The target is an NAD-dependent epimerase/dehydratase family protein from Antarcticimicrobium luteum. Its site here is a patch of loops bordered by strands and helices. The binder is a nanobody of 125 residues, and both chains are numbered sequentially, with no antibody scheme. All structures and binding outcomes here come from computation rather than experiment.

Target sequence: MSNYNRNLIHEASILRVTNTYRVGQAIKPGFGVIPTLVNALRTGDSFKIFGSGNMQRDYVNVVDVQRAIAAAIDAGGAGVVNIGTGRGTSINELIAEVQELSGRTLNVEYVEADKNEPTYYQLDISRAENALGWKPTVSLREGLTQILGMADLL

Starting nanobody: DVQLVESGGGLVNPGGSLRLSCAASGRTSSIGIMGWFRQAPGKEREFVVAINSQGYTKDAVSLEGRFTISRDNAKNTVYLQINSLRPEDTAVYYCASAQGPFYGDVKDPDDYDYWGQGTLVTVSS

Structure prediction before any mutation:
């Protein structure tokens, strides 16, 4: 897990937050897969995948991250705790979900990759429940539905 | 198979400006993002600013817009313009890049594929 996404420190608690997304975030294509998918859906622009598209990431809604911060403040001193959904989602799975929800087809182009890509990812979030009483409450499908609704793509 | 070479570091007075360059060579046609990080003595490497292949930029909010990235596609070079320099900007500045459409976290060093050797910026008092 990256240092950049995780260093939310409060009273000896360190929250390691995975890939956070927010409903209503400004769309800057090429800075995050979800905004880039939404832009490609709106414009019909090509959505390029380097490699197989099977690389997985865990996408957690900012609402749940905010709840984790509040829980860490209340708990005090929970140690190092991962904050995410506990489920890896590939780019191919994101594409399928967005197409199903919107009823539209993305213009997907696969481009040759240089090396092997990791295809499996599962963040262990059990400590968040055990130490903070925290679980994610927004599924990726629910989050994508809200994002597409805000973009008038449902 | 991408090499990044930073240049332009040096000693500068507070309130001054400096322009860093990062020249990319090798397999540059598939670079999806280039960015700048910095590391002050005793601190972790931190994100400064990045530009993707489509020309969109993202900067660290804590730097208050004093750091601007630009790109010269003909030279495969990105520039970091640093304005209103302060002593706390003293650091080694690193250029980084990643291949392909960048779907990672722009602020996470682990999501970048290639790194330069760094160039030192010192802001005097």

Each round mutates the best design so far and is compared with it. Mutations are always in the binder.

## Round 1

Q: What follows from changing serine 30 to lysine in CDR1 and phenylalanine 102 to valine in CDR3?

A: The pair comes out ahead in the prediction and is kept. The starting design has no reliable pose, but now Lys30 forms a salt bridge with target Asp114 and a hydrogen bond to the backbone of target Glu112. Val102 bonds backbone to backbone with target Gly32. Either mutation could be responsible.

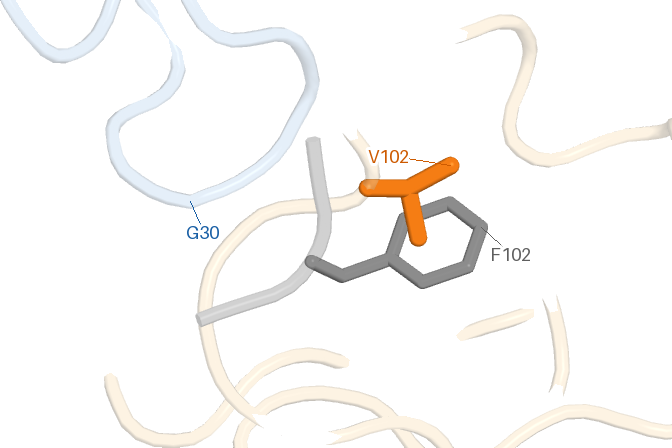
Phenylalanine 102 to valine near target Gly30, with the old side chain gray, the new one orange and target residues blue. Each close-up shows one of several predicted models, with close polar atoms joined by dashes; a bond that most other predictions lack is treated as absent in the text.

## Round 2

Q: What about alanine 50 to tyrosine and glutamine 54 to valine, in CDR2?

A: In the prediction they come out far behind. Ala50 rests against target Phe31 and Gln54 grazes target Pro29, whereas the variant has no dependable pose. Tyrosine may be too bulky here.

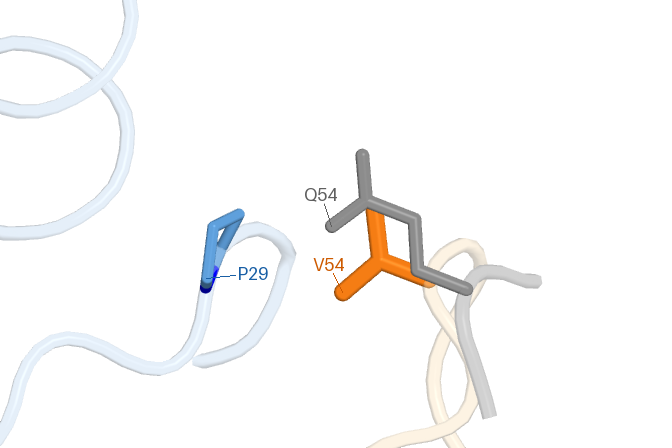
Glutamine 54 to valine near target Pro29, overlaid on the earlier pose.

## Round 3

Q: How do tyrosine 103 to lysine and tyrosine 114 to phenylalanine fare in CDR3?

A: They fall far behind, with no trustworthy predicted pose. Tyr103 lies against the target's Val33, Met55 and Ile91, a hydrophobic surface that probably suits a ring better than a charge. Tyr114 hydrogen-bonds to target Asp114, and phenylalanine lacks its hydroxyl.

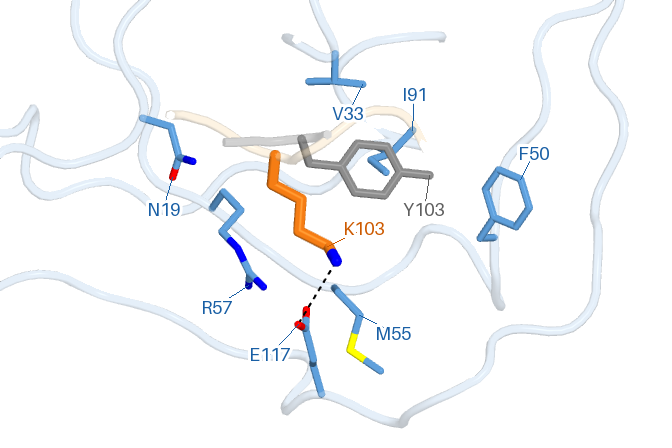
Tyrosine 103 to lysine among target residues including Val33, Met55 and Ile91.

## Round 4

Q: What does alanine 50 to threonine do alone?

A: It comes out far behind in the prediction. Alanine's contact with target Phe31 gives way to an uncertain pose. Together with round 2, this suggests little room for anything larger.

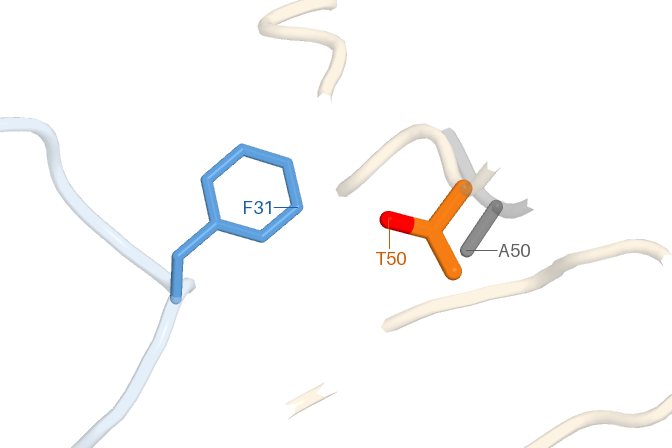
Alanine 50 to threonine beside target Phe31.

## Round 5

Q: And glycine 100 to histidine with tyrosine 114 to lysine, in CDR3?

A: The prediction is about level, so neither is kept. His100 packs against target Phe50, which glycine only brushes, but Lys114 loses tyrosine's hold on target Asp114. Gains and losses may cancel.

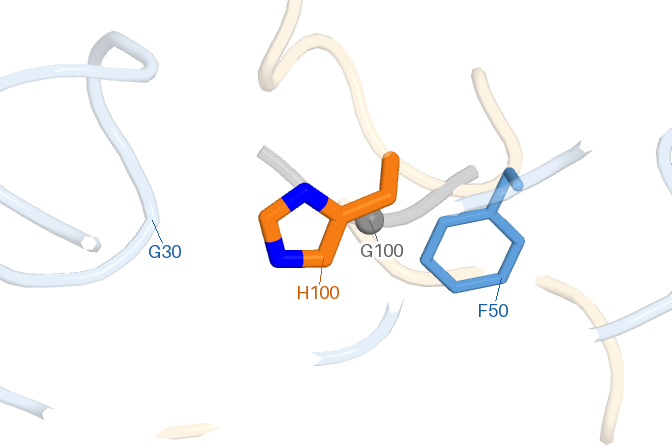
Glycine 100 to histidine near target Gly30 and Phe50.

## Round 6

Q: What comes of proline 101 to histidine and aspartate 110 to glutamine, in CDR3?

A: They draw roughly even in the prediction and are set aside. Pro101 sits against the target's Gly30, Thr36 and Phe50, while histidine only skims the first two. Position 110 scarcely meets the target either way. The contacts don't explain why the thinner packing costs so little.

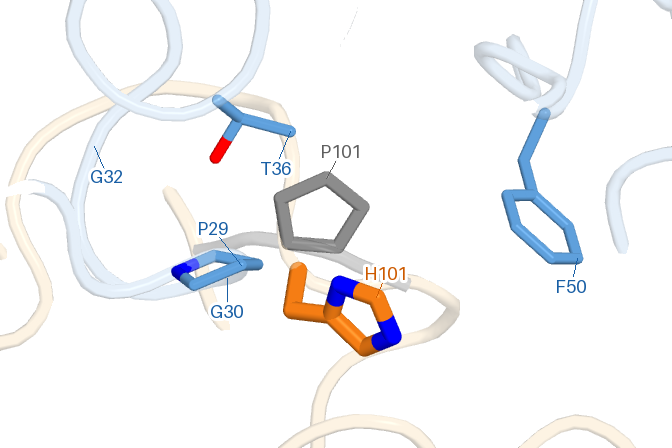
Proline 101 to histidine near target Gly30, Thr36 and Phe50.

## Round 7

Q: What happens with aspartate 111 to glutamate, in CDR3?

A: It comes out ahead in the prediction and is carried forward. Both acids form a salt bridge with target Arg57, but the pose shifts. Binder Tyr103 and Gln99 gain backbone hydrogen bonds to target Val33 and Lys115 respectively, while a few other contacts go. The extra methylene may let the loop settle better without giving up the bridge.

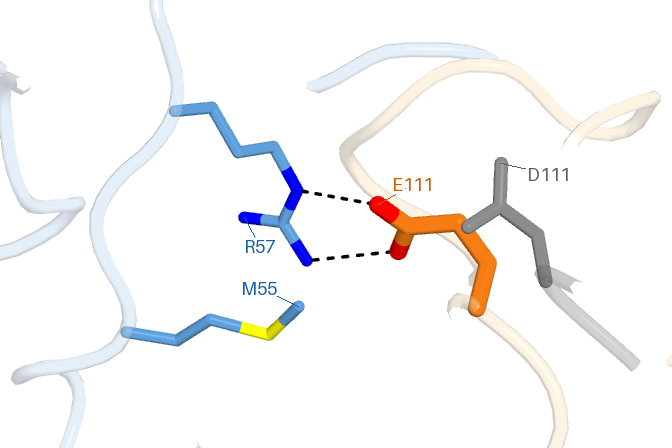
Aspartate 111 to glutamate near target Met55 and Arg57.

## Round 8

Q: How about isoleucine 33 to valine in CDR1 and lysine 58 to glutamate in CDR2?

A: The prediction puts them far ahead, and both stay. Each position keeps its contact with target Phe31, and Glu58 adds packing and a salt bridge with target Lys28. Binder Thr57 also regains a backbone hydrogen bond to that lysine. Turning a like charge into an opposite one is a plausible cause, though Val33 may contribute.

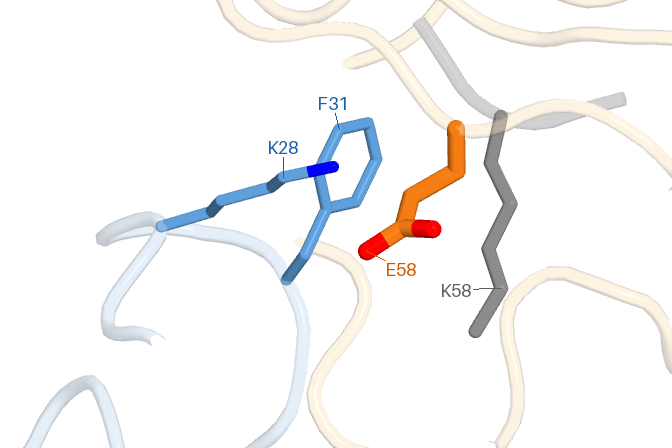
Lysine 58 to glutamate beside target Lys28 and Phe31.

## Round 9

Q: Where do asparagine 52 to serine and tyrosine 56 to phenylalanine, in CDR2, leave the design?

A: It comes out behind in the prediction. Ser52 preserves asparagine's hydrogen bond to the backbone of target Pro29 and its contact with target Phe31. Tyr56 covers the target's Lys28, Pro29 and Phe31, but phenylalanine misses Phe31, which may account for the drop.

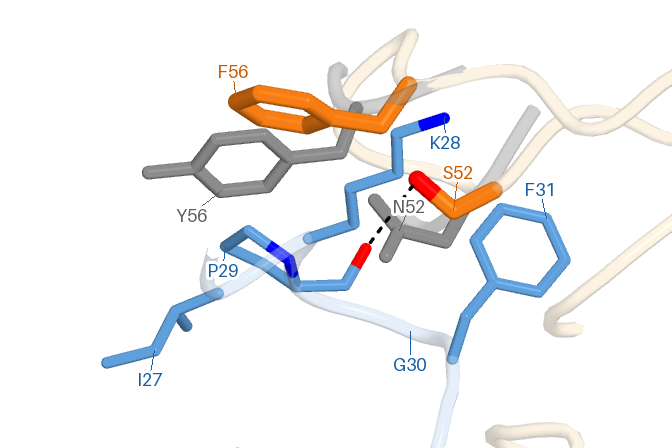
Tyrosine 56 to phenylalanine and asparagine 52 to serine along target Ile27 to Phe31.

## Round 10

Q: What is the effect of glutamate 111 to tryptophan?

A: The variant lands far behind in the prediction. The salt bridge with target Arg57 becomes impossible, and no reliable pose remains. Lost charge, added bulk or both could be the reason.

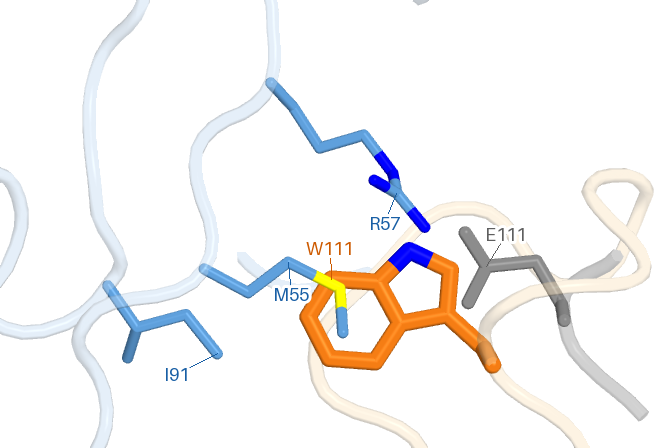
Glutamate 111 to tryptophan near target Met55, Arg57 and Ile91.

## Round 11

Q: What if lysine 30 goes to serine and tyrosine 56 to aspartate?

A: This pair comes out far behind in the prediction. Lys30 reaches the target's Phe50 and Glu112 backbone, while the short serine holds nothing steadily. Asp56 keeps only target Lys28 of tyrosine's three partners. Both losses probably matter.

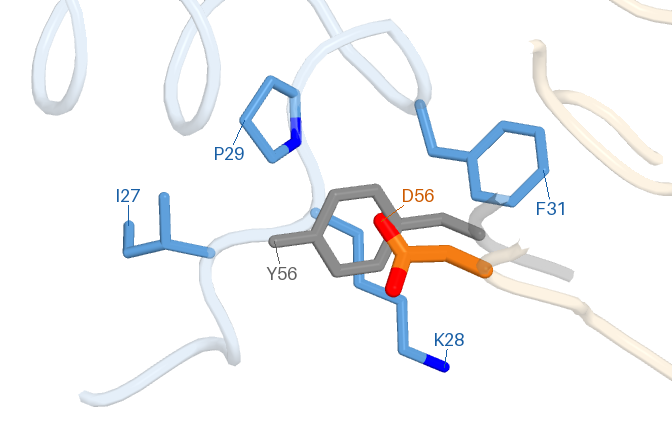
Tyrosine 56 to aspartate near target Lys28, Pro29 and Phe31.

## Round 12

Q: How do asparagine 52 to glutamate and tyrosine 103 to histidine compare?

A: They trail far behind in the prediction. Glu52 loses the hydrogen bond to target Pro29, as its side chain has no donor. His103 gains a hydrogen bond to target Arg57 but gives up tyrosine's contacts with the target's Thr36, Phe47 and Lys48 backbone, apparently a poor trade.

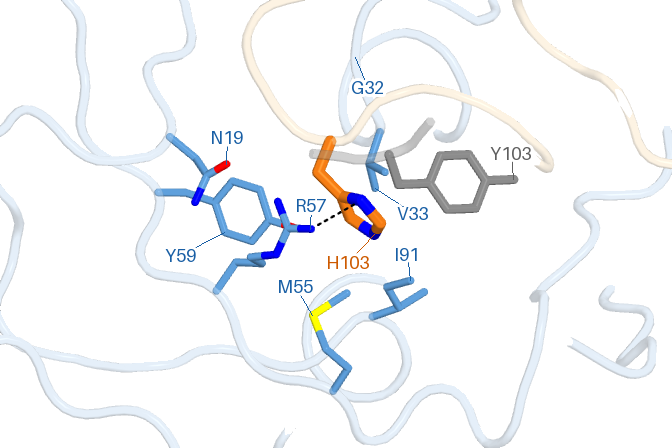
Tyrosine 103 to histidine among target residues including Val33, Arg57 and Ile91.

## Round 13

Q: What does tyrosine 56 to glycine do by itself?

A: The design comes out far behind in the prediction. Packing across the target's Lys28, Pro29 and Phe31 dwindles to a faint touch on Phe31, and binder Glu58 stops packing against Lys28. The ring seems to support its neighbour as well as cover the loop.

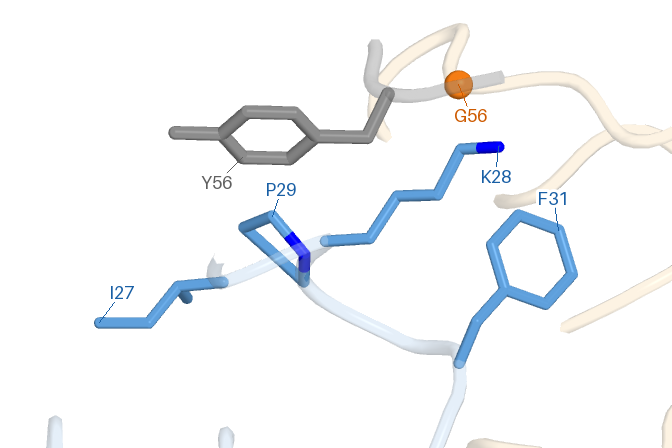
Tyrosine 56 to glycine beside target Lys28, Pro29 and Phe31.

## Round 14

Q: And valine 102 to histidine with aspartate 113 to glutamate, in CDR3?

A: The prediction places them far behind. His102 retains valine's backbone bonds with target Gly30 and Gly32. Glu113 still touches target Lys115 but loses aspartate's salt bridge, and binder Gln99 loses its bond to that lysine too. A longer acid may fit poorly here, though histidine could share the blame.

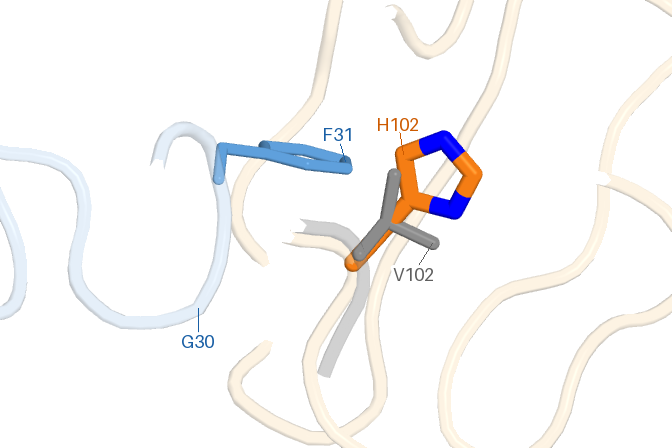
Valine 102 to histidine near target Gly30 and Phe31.

## Round 15

Q: What results from tyrosine 56 to isoleucine and valine 102 to alanine?

A: Together they come out far behind in the prediction. Ile56 keeps target Lys28 but loses Pro29 and Phe31, hinting that hydrophobicity alone cannot replace the ring. The backbone bonds at 102 slide from the target's Gly30 and Gly32 to Gly32 and Val33.

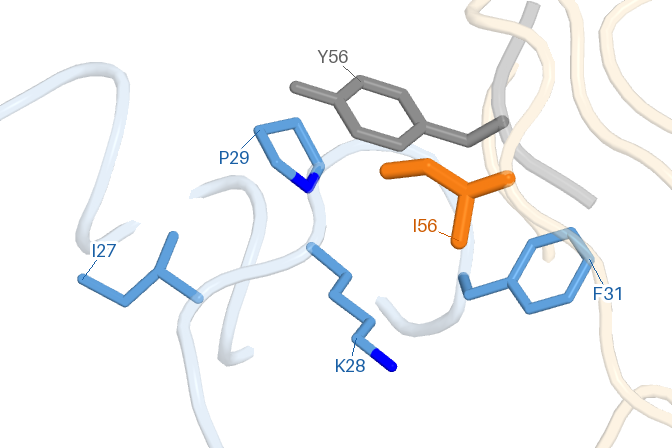
Tyrosine 56 to isoleucine near target Lys28, Pro29 and Phe31.

## Round 16

Q: How does the design respond to tyrosine 56 to tryptophan and, in CDR3, glycine 104 to asparagine?

A: It drops far behind in the prediction. Trp56 retains all of tyrosine's partners. Asn104 packs against target Arg57, which glycine only grazes, and hydrogen-bonds to target Tyr59, but binder Asp105 loses its backbone bond to target Asn19. The loop may need glycine's flexibility, although the contacts hardly explain so large a fall.

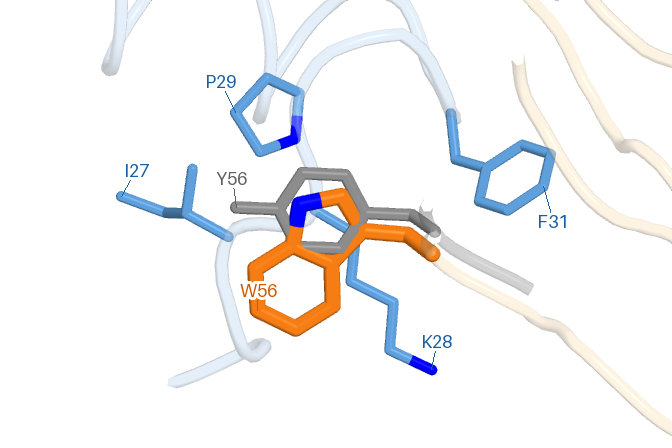
Tyrosine 56 to tryptophan beside target Lys28, Pro29 and Phe31.

## Round 17

Q: What about tyrosine 56 to leucine and tyrosine 103 to phenylalanine?

A: They come out far behind in the prediction, without a dependable pose. Leucine removes the ring over the target's Lys28 loop, and phenylalanine removes the hydroxyl that probably bonds to the backbone of target Lys48. Their effects cannot be separated.

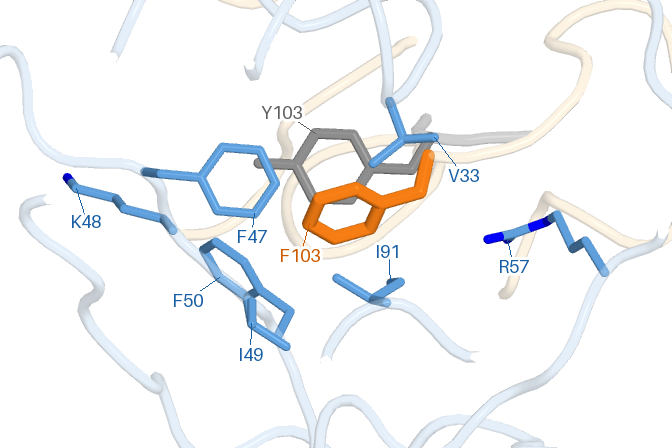
Tyrosine 103 to phenylalanine near target Val33, Phe47, Lys48 and Ile91, overlaid on the earlier pose.

## The resulting design

The best design overall comes from round 8 and carries Lys30, Val33, Glu58, Val102 and Glu111. It comes out far ahead of the start in the prediction, with a confidently modelled interface.

Final nanobody: DVQLVESGGGLVNPGGSLRLSCAASGRTSKIGVMGWFRQAPGKEREFVVAINSQGYTEDAVSLEGRFTISRDNAKNTVYLQINSLRPEDTAVYYCASAQGPVYGDVKDPDEYDYWGQGTLVTVSS

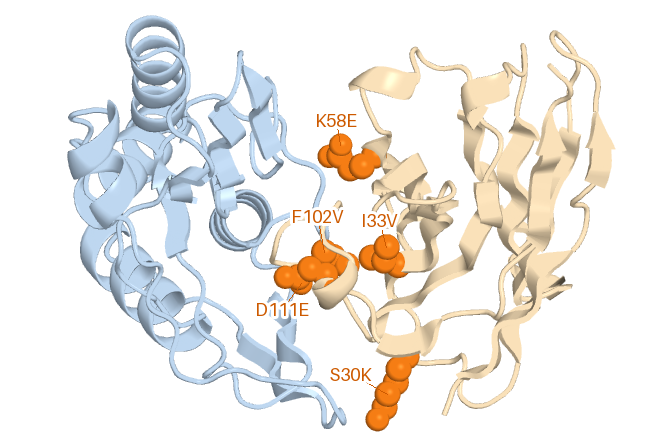
The whole final complex, with the target pale blue, the binder pale orange and side chains that differ from the start as orange spheres.

## What this target wants

The predictions favor a binder that surrounds the target's Lys28 to Phe31 loop, with a small alanine at 50, a hydrogen-bond donor at 52, tyrosine at 56 and valine at 33. In CDR3, they favor Val102 pairing with the target backbone and Tyr103 lying against the target's Val33, Thr36, Phe47 and Ile91.

They also favor acids facing the target's basic residues: Glu58 with Lys28, Glu111 with Arg57 and Asp113 with Lys115. The binder's long Lys30 reaches target Phe50 and Glu112.

The clearest things to avoid, from single mutations, are enlarging Ala50, stripping the side chain from Tyr56 and putting tryptophan in place of Glu111. The predictions also disfavor replacing Tyr103 or Gly104, though that evidence comes only from paired mutations.